# Mutating a nanobody against an Alphabaculovirus endonuclease

Target, an Alphabaculovirus endonuclease: MRHQSLYALYIIKTASRQYYTGISKNISQRFRQHQSGRGAKFLRSKTDLQLVYCSQNILCLGCALRVERRLKKRPISFKLKLIDRLINLEQLISFDCERNLCRK

Starting nanobody binder, numbered sequentially along its chain: QVQLVESGGGLVQAGGSLRLSCAASGFTVEYNTMAWYRQAPGKEREWVAAINPLSGSTKYADSVKGRFTISRDNAKNTVYLQMNSLKPEDTAVYYCYVPLARDYWGQGTQVTVSA

Predicted structure:
Amino acid sequence: MRHQSLYALYIIKTASRQYYTGISKNISQRFRQHQSGRGAKFLRSKTDLQLVYCSQNILCLGCALRVERRLKKRPISFKLKLIDRLINLEQLISFDCERNLCRK
Amino acid sequence: QVQLVESGGGLVQAGGSLRLSCAASGFTVEYNTMAWYRQAPGKEREWVAAINPLSGSTKYADSVKGRFTISRDNAKNTVYLQMNSLKPEDTAVYYCYVPLARDYWGQGTQVTVSA
Repeated sequence: MRHQSLYALYIIKTASRQYYTGISKNISQRFRQHQSGRGAKFLRSKTDLQLVYCSQNILCLGCALRVERRLKKRPISFKLKLIDRLINLEQLISFDCERNLCRK
Repeated sequence: QVQLVESGGGLVQAGGSLRLSCAASGFTVEYNTMAWYRQAPGKEREWVAAINPLSGSTKYADSVKGRFTISRDNAKNTVYLQMNSLKPEDTAVYYCYVPLARDYWGQGTQVTVSA
């Protein structure tokens, strides 16, 4: 059995200080796609993208989708605290993931 | 935890060279704007050089163009400032900078250029 690929949660900052949240198994590839205009529609017209937060690749798909959804609904101040490491990712998901699907 | 640690400062004669290093942790240098600033005694902190994410394109203040080079080593997550043809007016504390959610600054490294 091959190892399950795990996701990282990430946040991209635009030049106009907008913040985009996403998940990916391969952030370097995904970030390059965003920068080249081949990624998310929201980012295609944006320049000077910065990857201001990236978790370790510790989330199973289910938890990654849940964290992404929860973070997208939060006010910007919450994202800023995560970027500044004032809160951690575990506070968003409570790690009620099934055993051995997510990594700590 | 976001951290920037500068090193490589020191005392050098006018016309000499120094290479500053900024070891970064808590974020990826390649994917973020990085810059050097400096502050001379009694003056405001001023921008010196910047390097853009991915492409690595660079920009310089007019006072250092042709003499200073900003670069990075992505494998080491480190930014450099090569300073050549140093002048007494380059004497300052040099700071590494990254604009994440907040502005993050290193502790600074002293560069002193004697006449």

All structures and mutation outcomes here are computational predictions rather than measurements.

## Trial 1

How does the CDR3 mutation L100P fare against the starting design?

Prediction: It fares worse and is not carried forward. Binder Leu100 packs against target Val52 and hydrogen-bonds through its backbone to target Lys13. With proline, no reliable binding pose emerges, perhaps because the ring constrains the backbone and cannot reach as far.

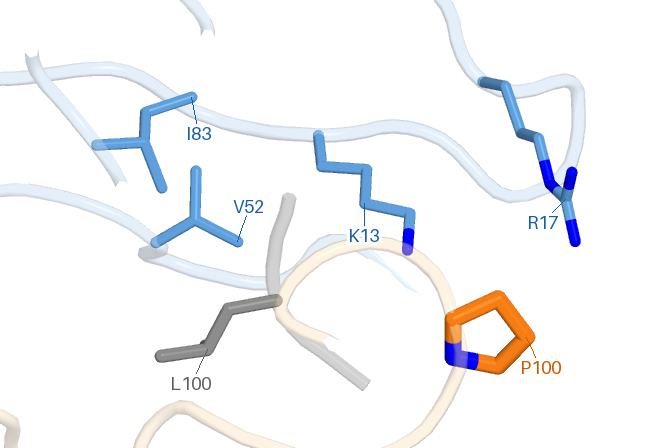
L100P overlaid on the earlier pose, with the old side chain gray, the new one orange, and target Lys13, Arg17, Val52 and Ile83 blue. These views use one predicted model apiece and draw its polar contacts as dashes; only those that persist from model to model count as bonds in the text.

## Trial 2

Are N32L in CDR1 and L54G in CDR2 together a gain, a loss or neutral?

Prediction: A gain, and both are kept. Binder Asn32 hydrogen-bonds to target Gln50 and the Leu51 backbone; leucine instead packs against both and Val52, a strand surface that seems to suit a nonpolar group. Binder Gly54 gives up leucine's packing on target Phe31, Arg32 and Gln35, only grazing the last. Binder Thr33 takes over hydrogen bonding to target Gln50. Neither mutation can be credited alone.

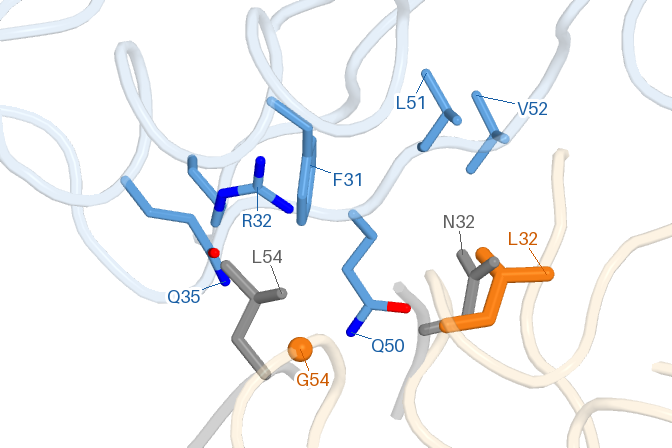
N32L and L54G with target Phe31, Arg32, Gln35, Gln50, Leu51 and Val52.

## Trial 3

How do Y31D and L100V compare with the best design so far?

Prediction: They probably underperform it by far, leaving no dependable pose. Binder Tyr31 in CDR1 packs against target Phe31 and Leu51, where aspartate would put a charge beside nonpolar groups. Valine shortens the binder side chain facing target Val52. Either could be responsible.

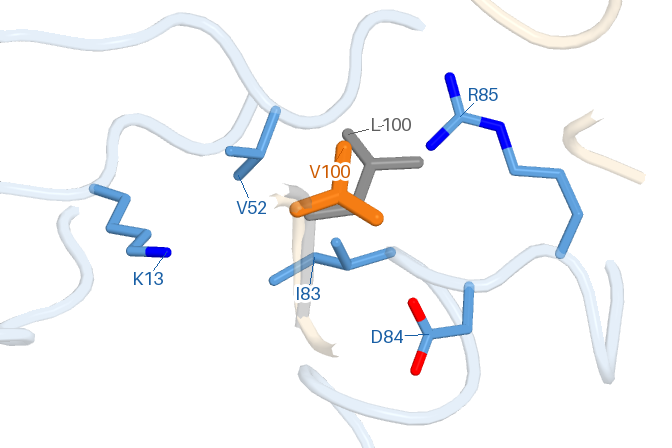
L100V overlaid on the earlier pose, near target Lys13, Val52 and Ile83.

## Trial 4

What happens to modelled affinity with T33A, P99D and L100I?

Prediction: It falls sharply, and the binder finds no convincing placement. In the binder, Ala33 lacks the hydroxyl that bonds to target Gln50, Asp99 replaces a proline making only slight contact, and Ile100 reshapes the group against target Val52. Their effects cannot be separated.

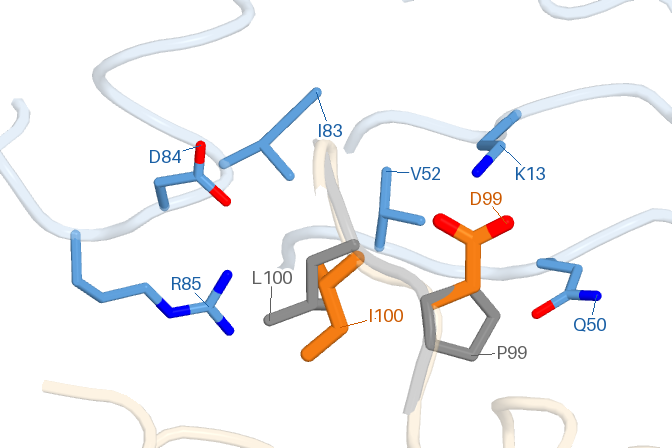
L100I and P99D overlaid on the earlier pose, near target Lys13, Gln50 and Val52.

## Trial 5

What does P99E in CDR3 do to predicted target engagement?

Prediction: Engagement is probably stronger, and the mutation joins the best design so far. Binder Pro99 only brushes target Lys13, Gln50 and Val52, whereas glutamate forms salt bridges with target Lys13 and Arg17. Pairing with these positive charges apparently outweighs a lost hydrogen bond from binder Thr33 to target Gln50.

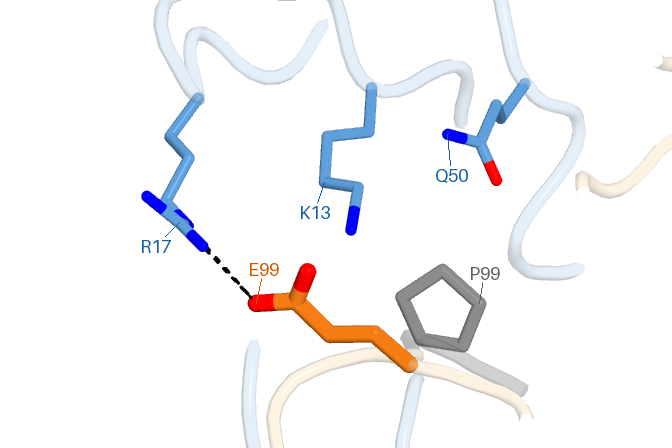
P99E with target Lys13, Arg17 and Gln50.

## Trial 6

If L32Y and E99D are introduced, what is expected of binding?

Prediction: Binding decreases greatly, with no trustworthy pose. Tyrosine may be too bulky where binder Leu32 meets target Gln50, Leu51 and Val52. Aspartate keeps the charge of binder Glu99 but may be too short to reach target Lys13 and Arg17. Neither explanation is tested separately.

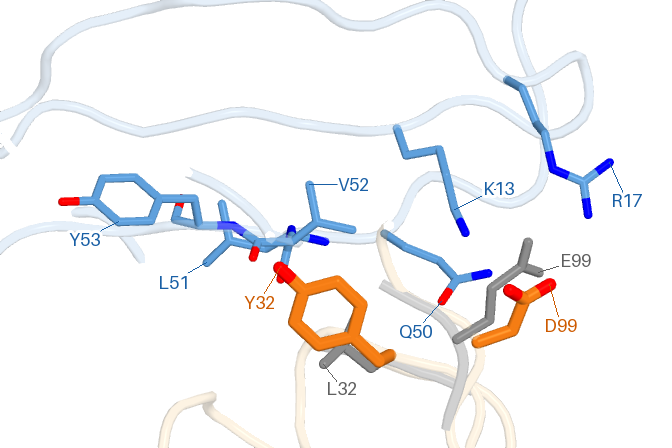
L32Y and E99D overlaid on the earlier pose, near target Lys13, Arg17, Leu51 and Val52.

## Trial 7

How do P53A in CDR2 and R102L in CDR3 fare against the best design so far?

Prediction: They fare far worse, and the pose becomes uncertain. Binder Arg102 packs and forms a salt bridge with target Asp84, and leucine offers that acid no polar side chain. Binder Pro53 hardly meets the target but may hold its loop in shape, so either change could matter.

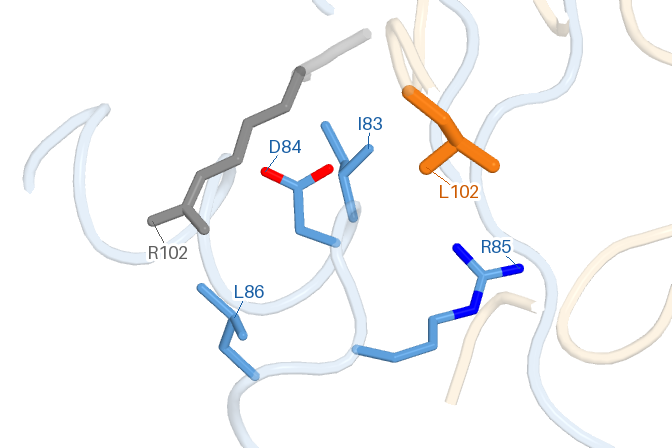
R102L overlaid on the earlier pose, near target Ile83, Asp84 and Arg85.

## Trial 8

Is Y104D in CDR3 a gain, a loss or neutral?

Prediction: A large loss, with no reliable complex. Binder Tyr104 packs against target Asp84 and hydrogen-bonds to it. Aspartate removes the ring and would bring two negative charges together, a likely source of repulsion.

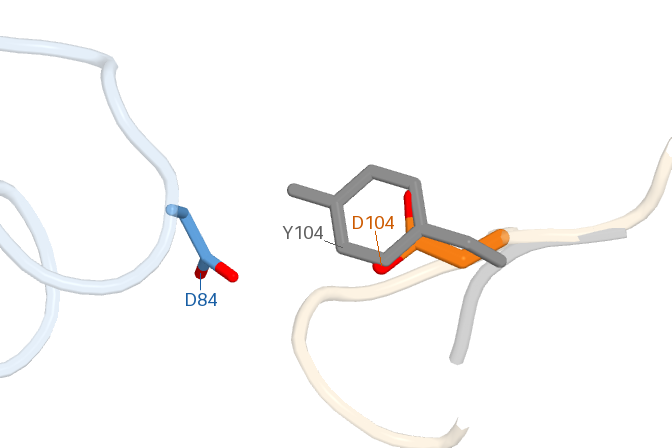
Y104D overlaid on the earlier pose, near target Asp84.

## Trial 9

How does L32Q compare with the best design so far?

Prediction: It probably underperforms by a wide margin. Binder Gln32 hydrogen-bonds to the backbone of target Leu51 but loses leucine's packing on target Gln50, Leu51 and Val52. This lone mutation suggests that nonpolar packing is worth more here than the polar bond.

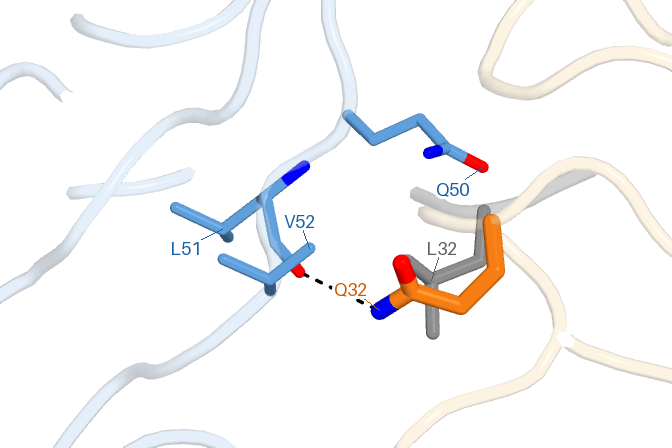
L32Q with target Gln50, Leu51 and Val52.

## Trial 10

What happens to modelled affinity with Y31F, T33R and Y104F?

Prediction: It rises, and all three are carried forward. Binder Phe31 trades tyrosine's hydrogen bond to target Ser28 for packing, while keeping its contacts with target Phe31 and Leu51. Binder Arg33 retains the backbone bond to target Gln50, and binder Phe104 still packs on target Asp84. Binder Glu30 also regains a salt bridge to target Arg32. Both hydroxyls appear dispensable, though the source of the gain is unresolved.

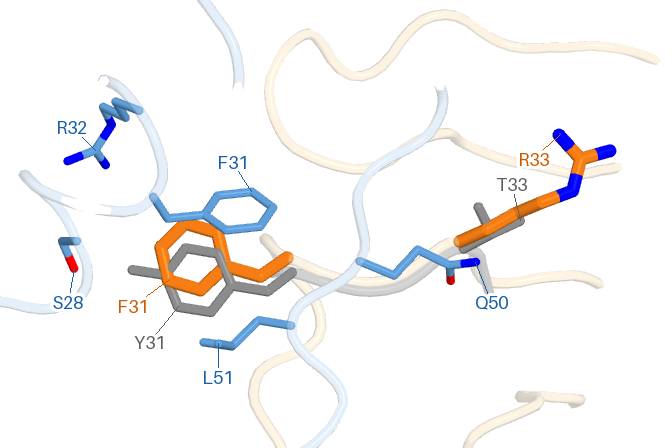
Y31F and T33R with target Ser28, Phe31, Arg32, Gln50 and Leu51.

## Trial 11

What do F31H, G54S and F104Y do to predicted engagement?

Prediction: It is probably much weaker. Binder His31 leaves the patch of target Ser28, Phe31 and Leu51 for Cys54, and binder Ser54 now bonds to target Ser28. Binder Tyr104 still packs on target Asp84, but binder Leu32 and Leu100 lose target Leu51 and Val52, respectively. The binder seems to have shifted, with no single mutation clearly responsible.

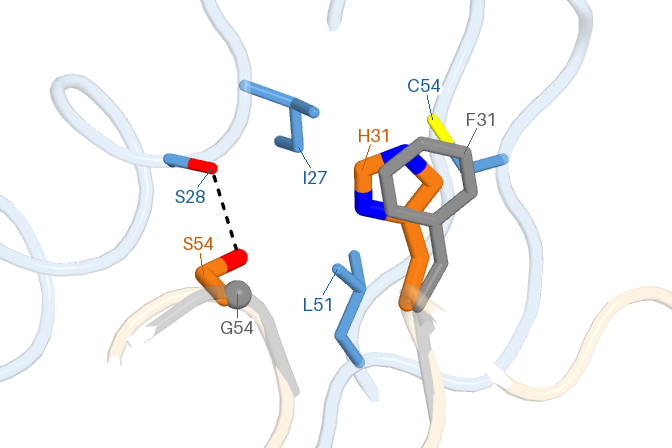
F31H and G54S near target Ser28, Leu51 and Cys54, with the old binder overlaid on the new pose.

## Trial 12

If L100F and A101N are introduced in CDR3, what is expected of binding?

Prediction: Binding decreases steeply, and no dependable pose remains. Binder Ala101 sits against the helix residues Leu80 and Ile83 of the target, where a larger, polar asparagine may fit poorly. Binder Phe100 could also crowd target Val52.

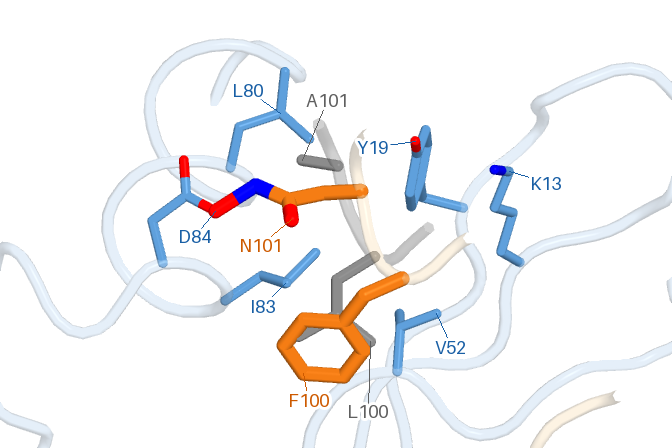
A101N and L100F with target Val52, Leu80 and Ile83.

## Trial 13

How does F31V fare against the best design so far?

Prediction: It fares far worse. Binder Val31 keeps the packing on target Phe31 and Leu51 and the backbone bond to the latter, but no longer reaches target Ser28. Binder Glu30 also loses its salt bridge. Being nonpolar seems insufficient here; the patch probably needs a ring's breadth.

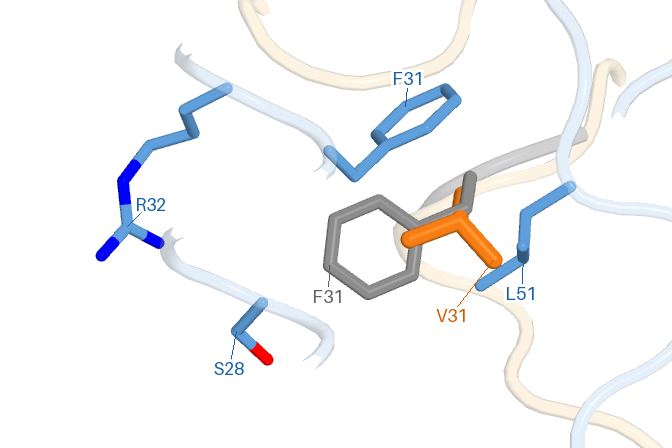
F31V with target Ser28, Phe31, Arg32 and Leu51.

## Trial 14

Is R102S a gain, a loss or neutral?

Prediction: About neutral, so arginine stays. In the best design so far, binder Arg102 packs on target Asp84 and bonds to it through the backbone, without a salt bridge. Serine keeps the backbone bond and replaces the packing with a hydrogen bond, so positive charge appears unnecessary.

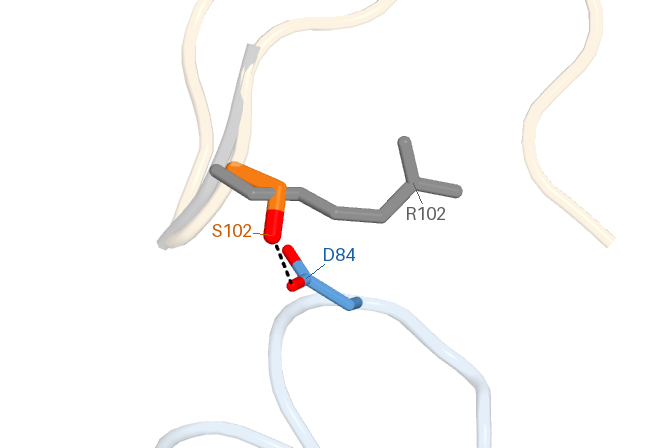
R102S with target Asp84.

## Trial 15

How do F31Y, L32N and E99P compare with the best design so far?

Prediction: They probably underperform it by far. Restoring these starting residues brings hydrogen bonds to target Ser28, Gln50 and Leu51. It also removes the packing of binder Leu32 and the salt bridges from binder Glu99 to target Lys13 and Arg17. As trials 5 and 9 suggest, those contacts seem more valuable.

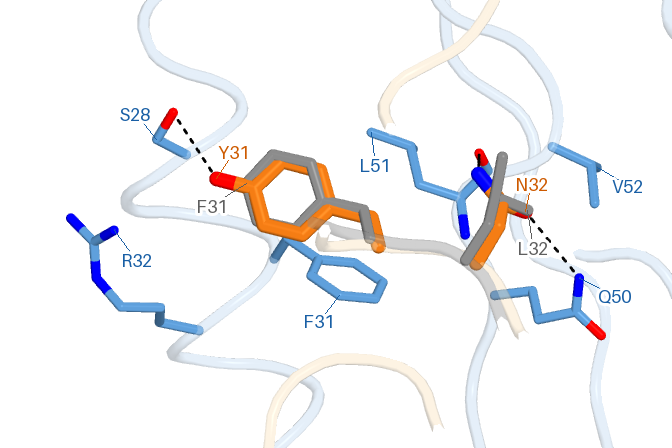
F31Y and L32N with target Ser28, Phe31, Gln50, Leu51 and Val52.

## Trial 16

What happens to modelled affinity with F31V and L100M?

Prediction: It falls a long way. Binder Val31 moves to target Cys54, while binder Met100 leaves target Lys13 and Val52 for Ile83 and Asp84, suggesting a displaced binder. F31V is damaging by itself, so methionine's share is unclear.

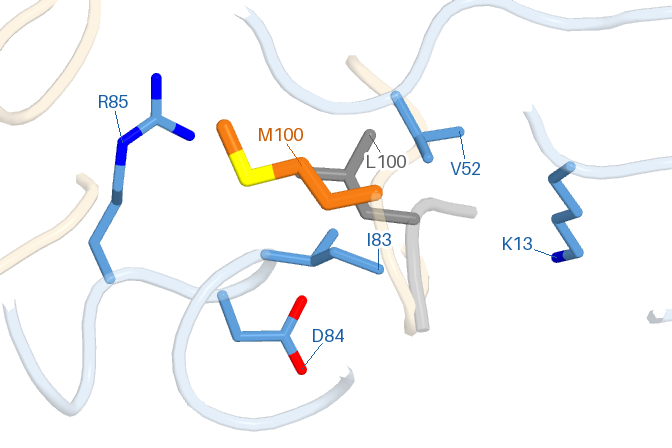
L100M with target Lys13, Val52, Ile83 and Asp84.

## Trial 17

What do L32N, E99W and L100F do to predicted engagement?

Prediction: It is probably far weaker, with no convincing pose. In the binder, Asn32 replaces a nonpolar packing group, Trp99 cannot form salt bridges with target Lys13 and Arg17, and Phe100 adds bulk at target Val52. Any of these could contribute.

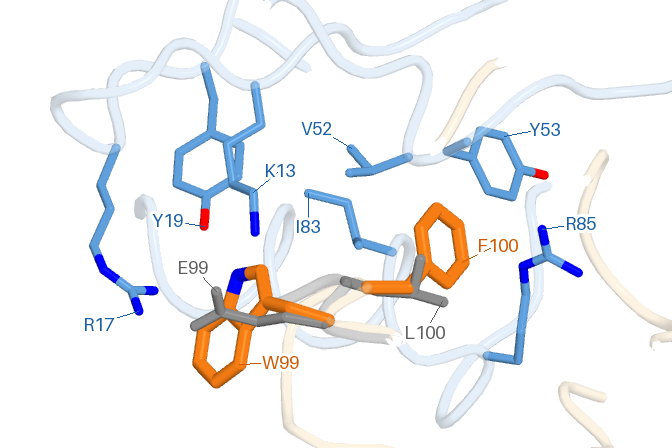
E99W and L100F overlaid on the earlier pose, near target Lys13, Arg17 and Val52.

## Trial 18

If G26D, F27Y and R33L are introduced in CDR1, what is expected of binding?

Prediction: Binding decreases. Binder Asp26 and Leu33 keep their backbone bonds to target Arg85 and Gln50, respectively. Binder Tyr27, replacing a ring with little contact, packs on target Val52 and Arg85 and bonds to the Ile83 backbone. However, binder Leu32 loses target Gln50 and Leu51, and binder Arg102 swaps its backbone bond to target Asp84 for a salt bridge. The new contacts may come at the expense of better ones.

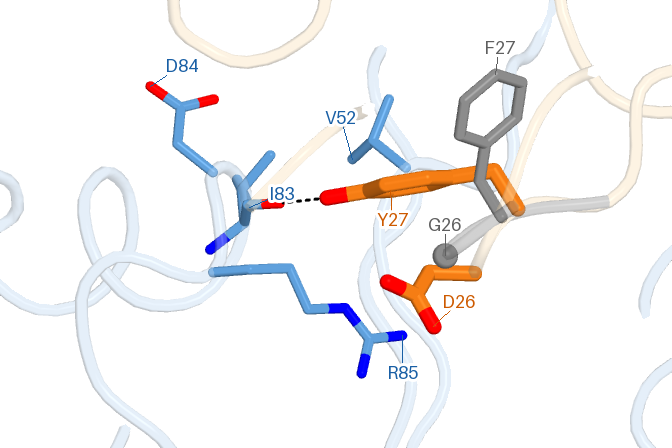
F27Y and G26D with target Val52, Ile83, Asp84 and Arg85.

## Trial 19

How do V29I in CDR1 and D103E in CDR3 fare against the best design so far?

Prediction: They fare better, and both are kept. Neither position touches the target steadily, before or after. Elsewhere, binder Arg33 gains a salt bridge to target Asp48 and binder Leu32 stops packing on target Gln50. Direct contacts do not explain the gain; the loops may sit slightly differently.

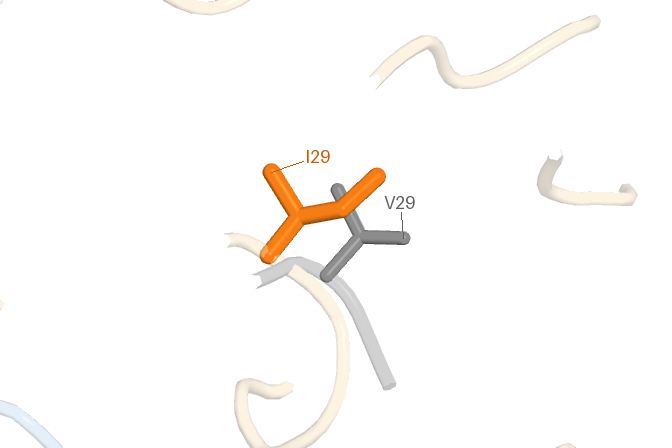
V29I, with no target residue close enough to be drawn.

## What this target wants

The overall best design comes from trial 19 and carries V29I, Y31F, N32L, T33R, L54G, P99E, D103E and Y104F. It is predicted to bind far better than the start, with a confidently modelled interface.

Final binder: QVQLVESGGGLVQAGGSLRLSCAASGFTIEFLRMAWYRQAPGKEREWVAAINPGSGSTKYADSVKGRFTISRDNAKNTVYLQMNSLKPEDTAVYYCYVELAREFWGQGTQVTVSA

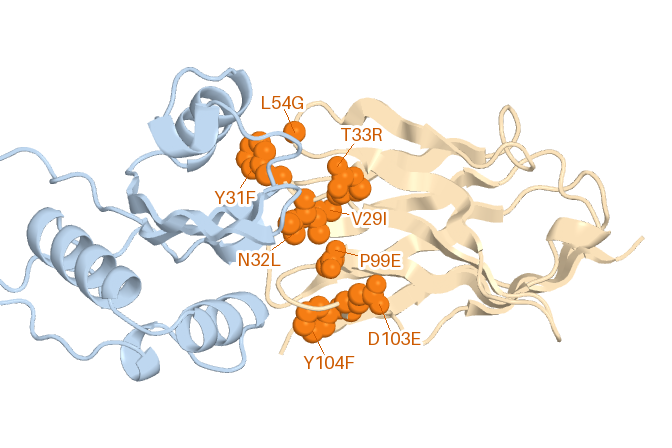
The final complex, with the target pale blue, the binder pale orange and side chains that differ from the start as orange spheres.

The predictions favor an interface carried by CDR1 and CDR3. In CDR1, they favor an aromatic ring at binder position 31 against target Ser28, Phe31, Arg32 and Leu51, and leucine at 32 against target Leu51 and Val52. Binder Arg33 can pair with target Asp48.

In CDR3, they favor glutamate at binder position 99 for target Lys13 and Arg17, leucine at 100 for target Val52, and a small nonpolar alanine at 101 for target Leu80 and Ile83. Target Asp84 accepts arginine or serine at binder position 102 and a ring at 104.

The clearest changes to avoid, each unfavorable alone, are valine at binder position 31, glutamine at 32, proline at 100 and aspartate at 104. Every other replacement of binder Leu100 also loses, though always alongside other mutations. Overall, the predictions favor well-fitted packing and matched charges over extra hydrogen bonds.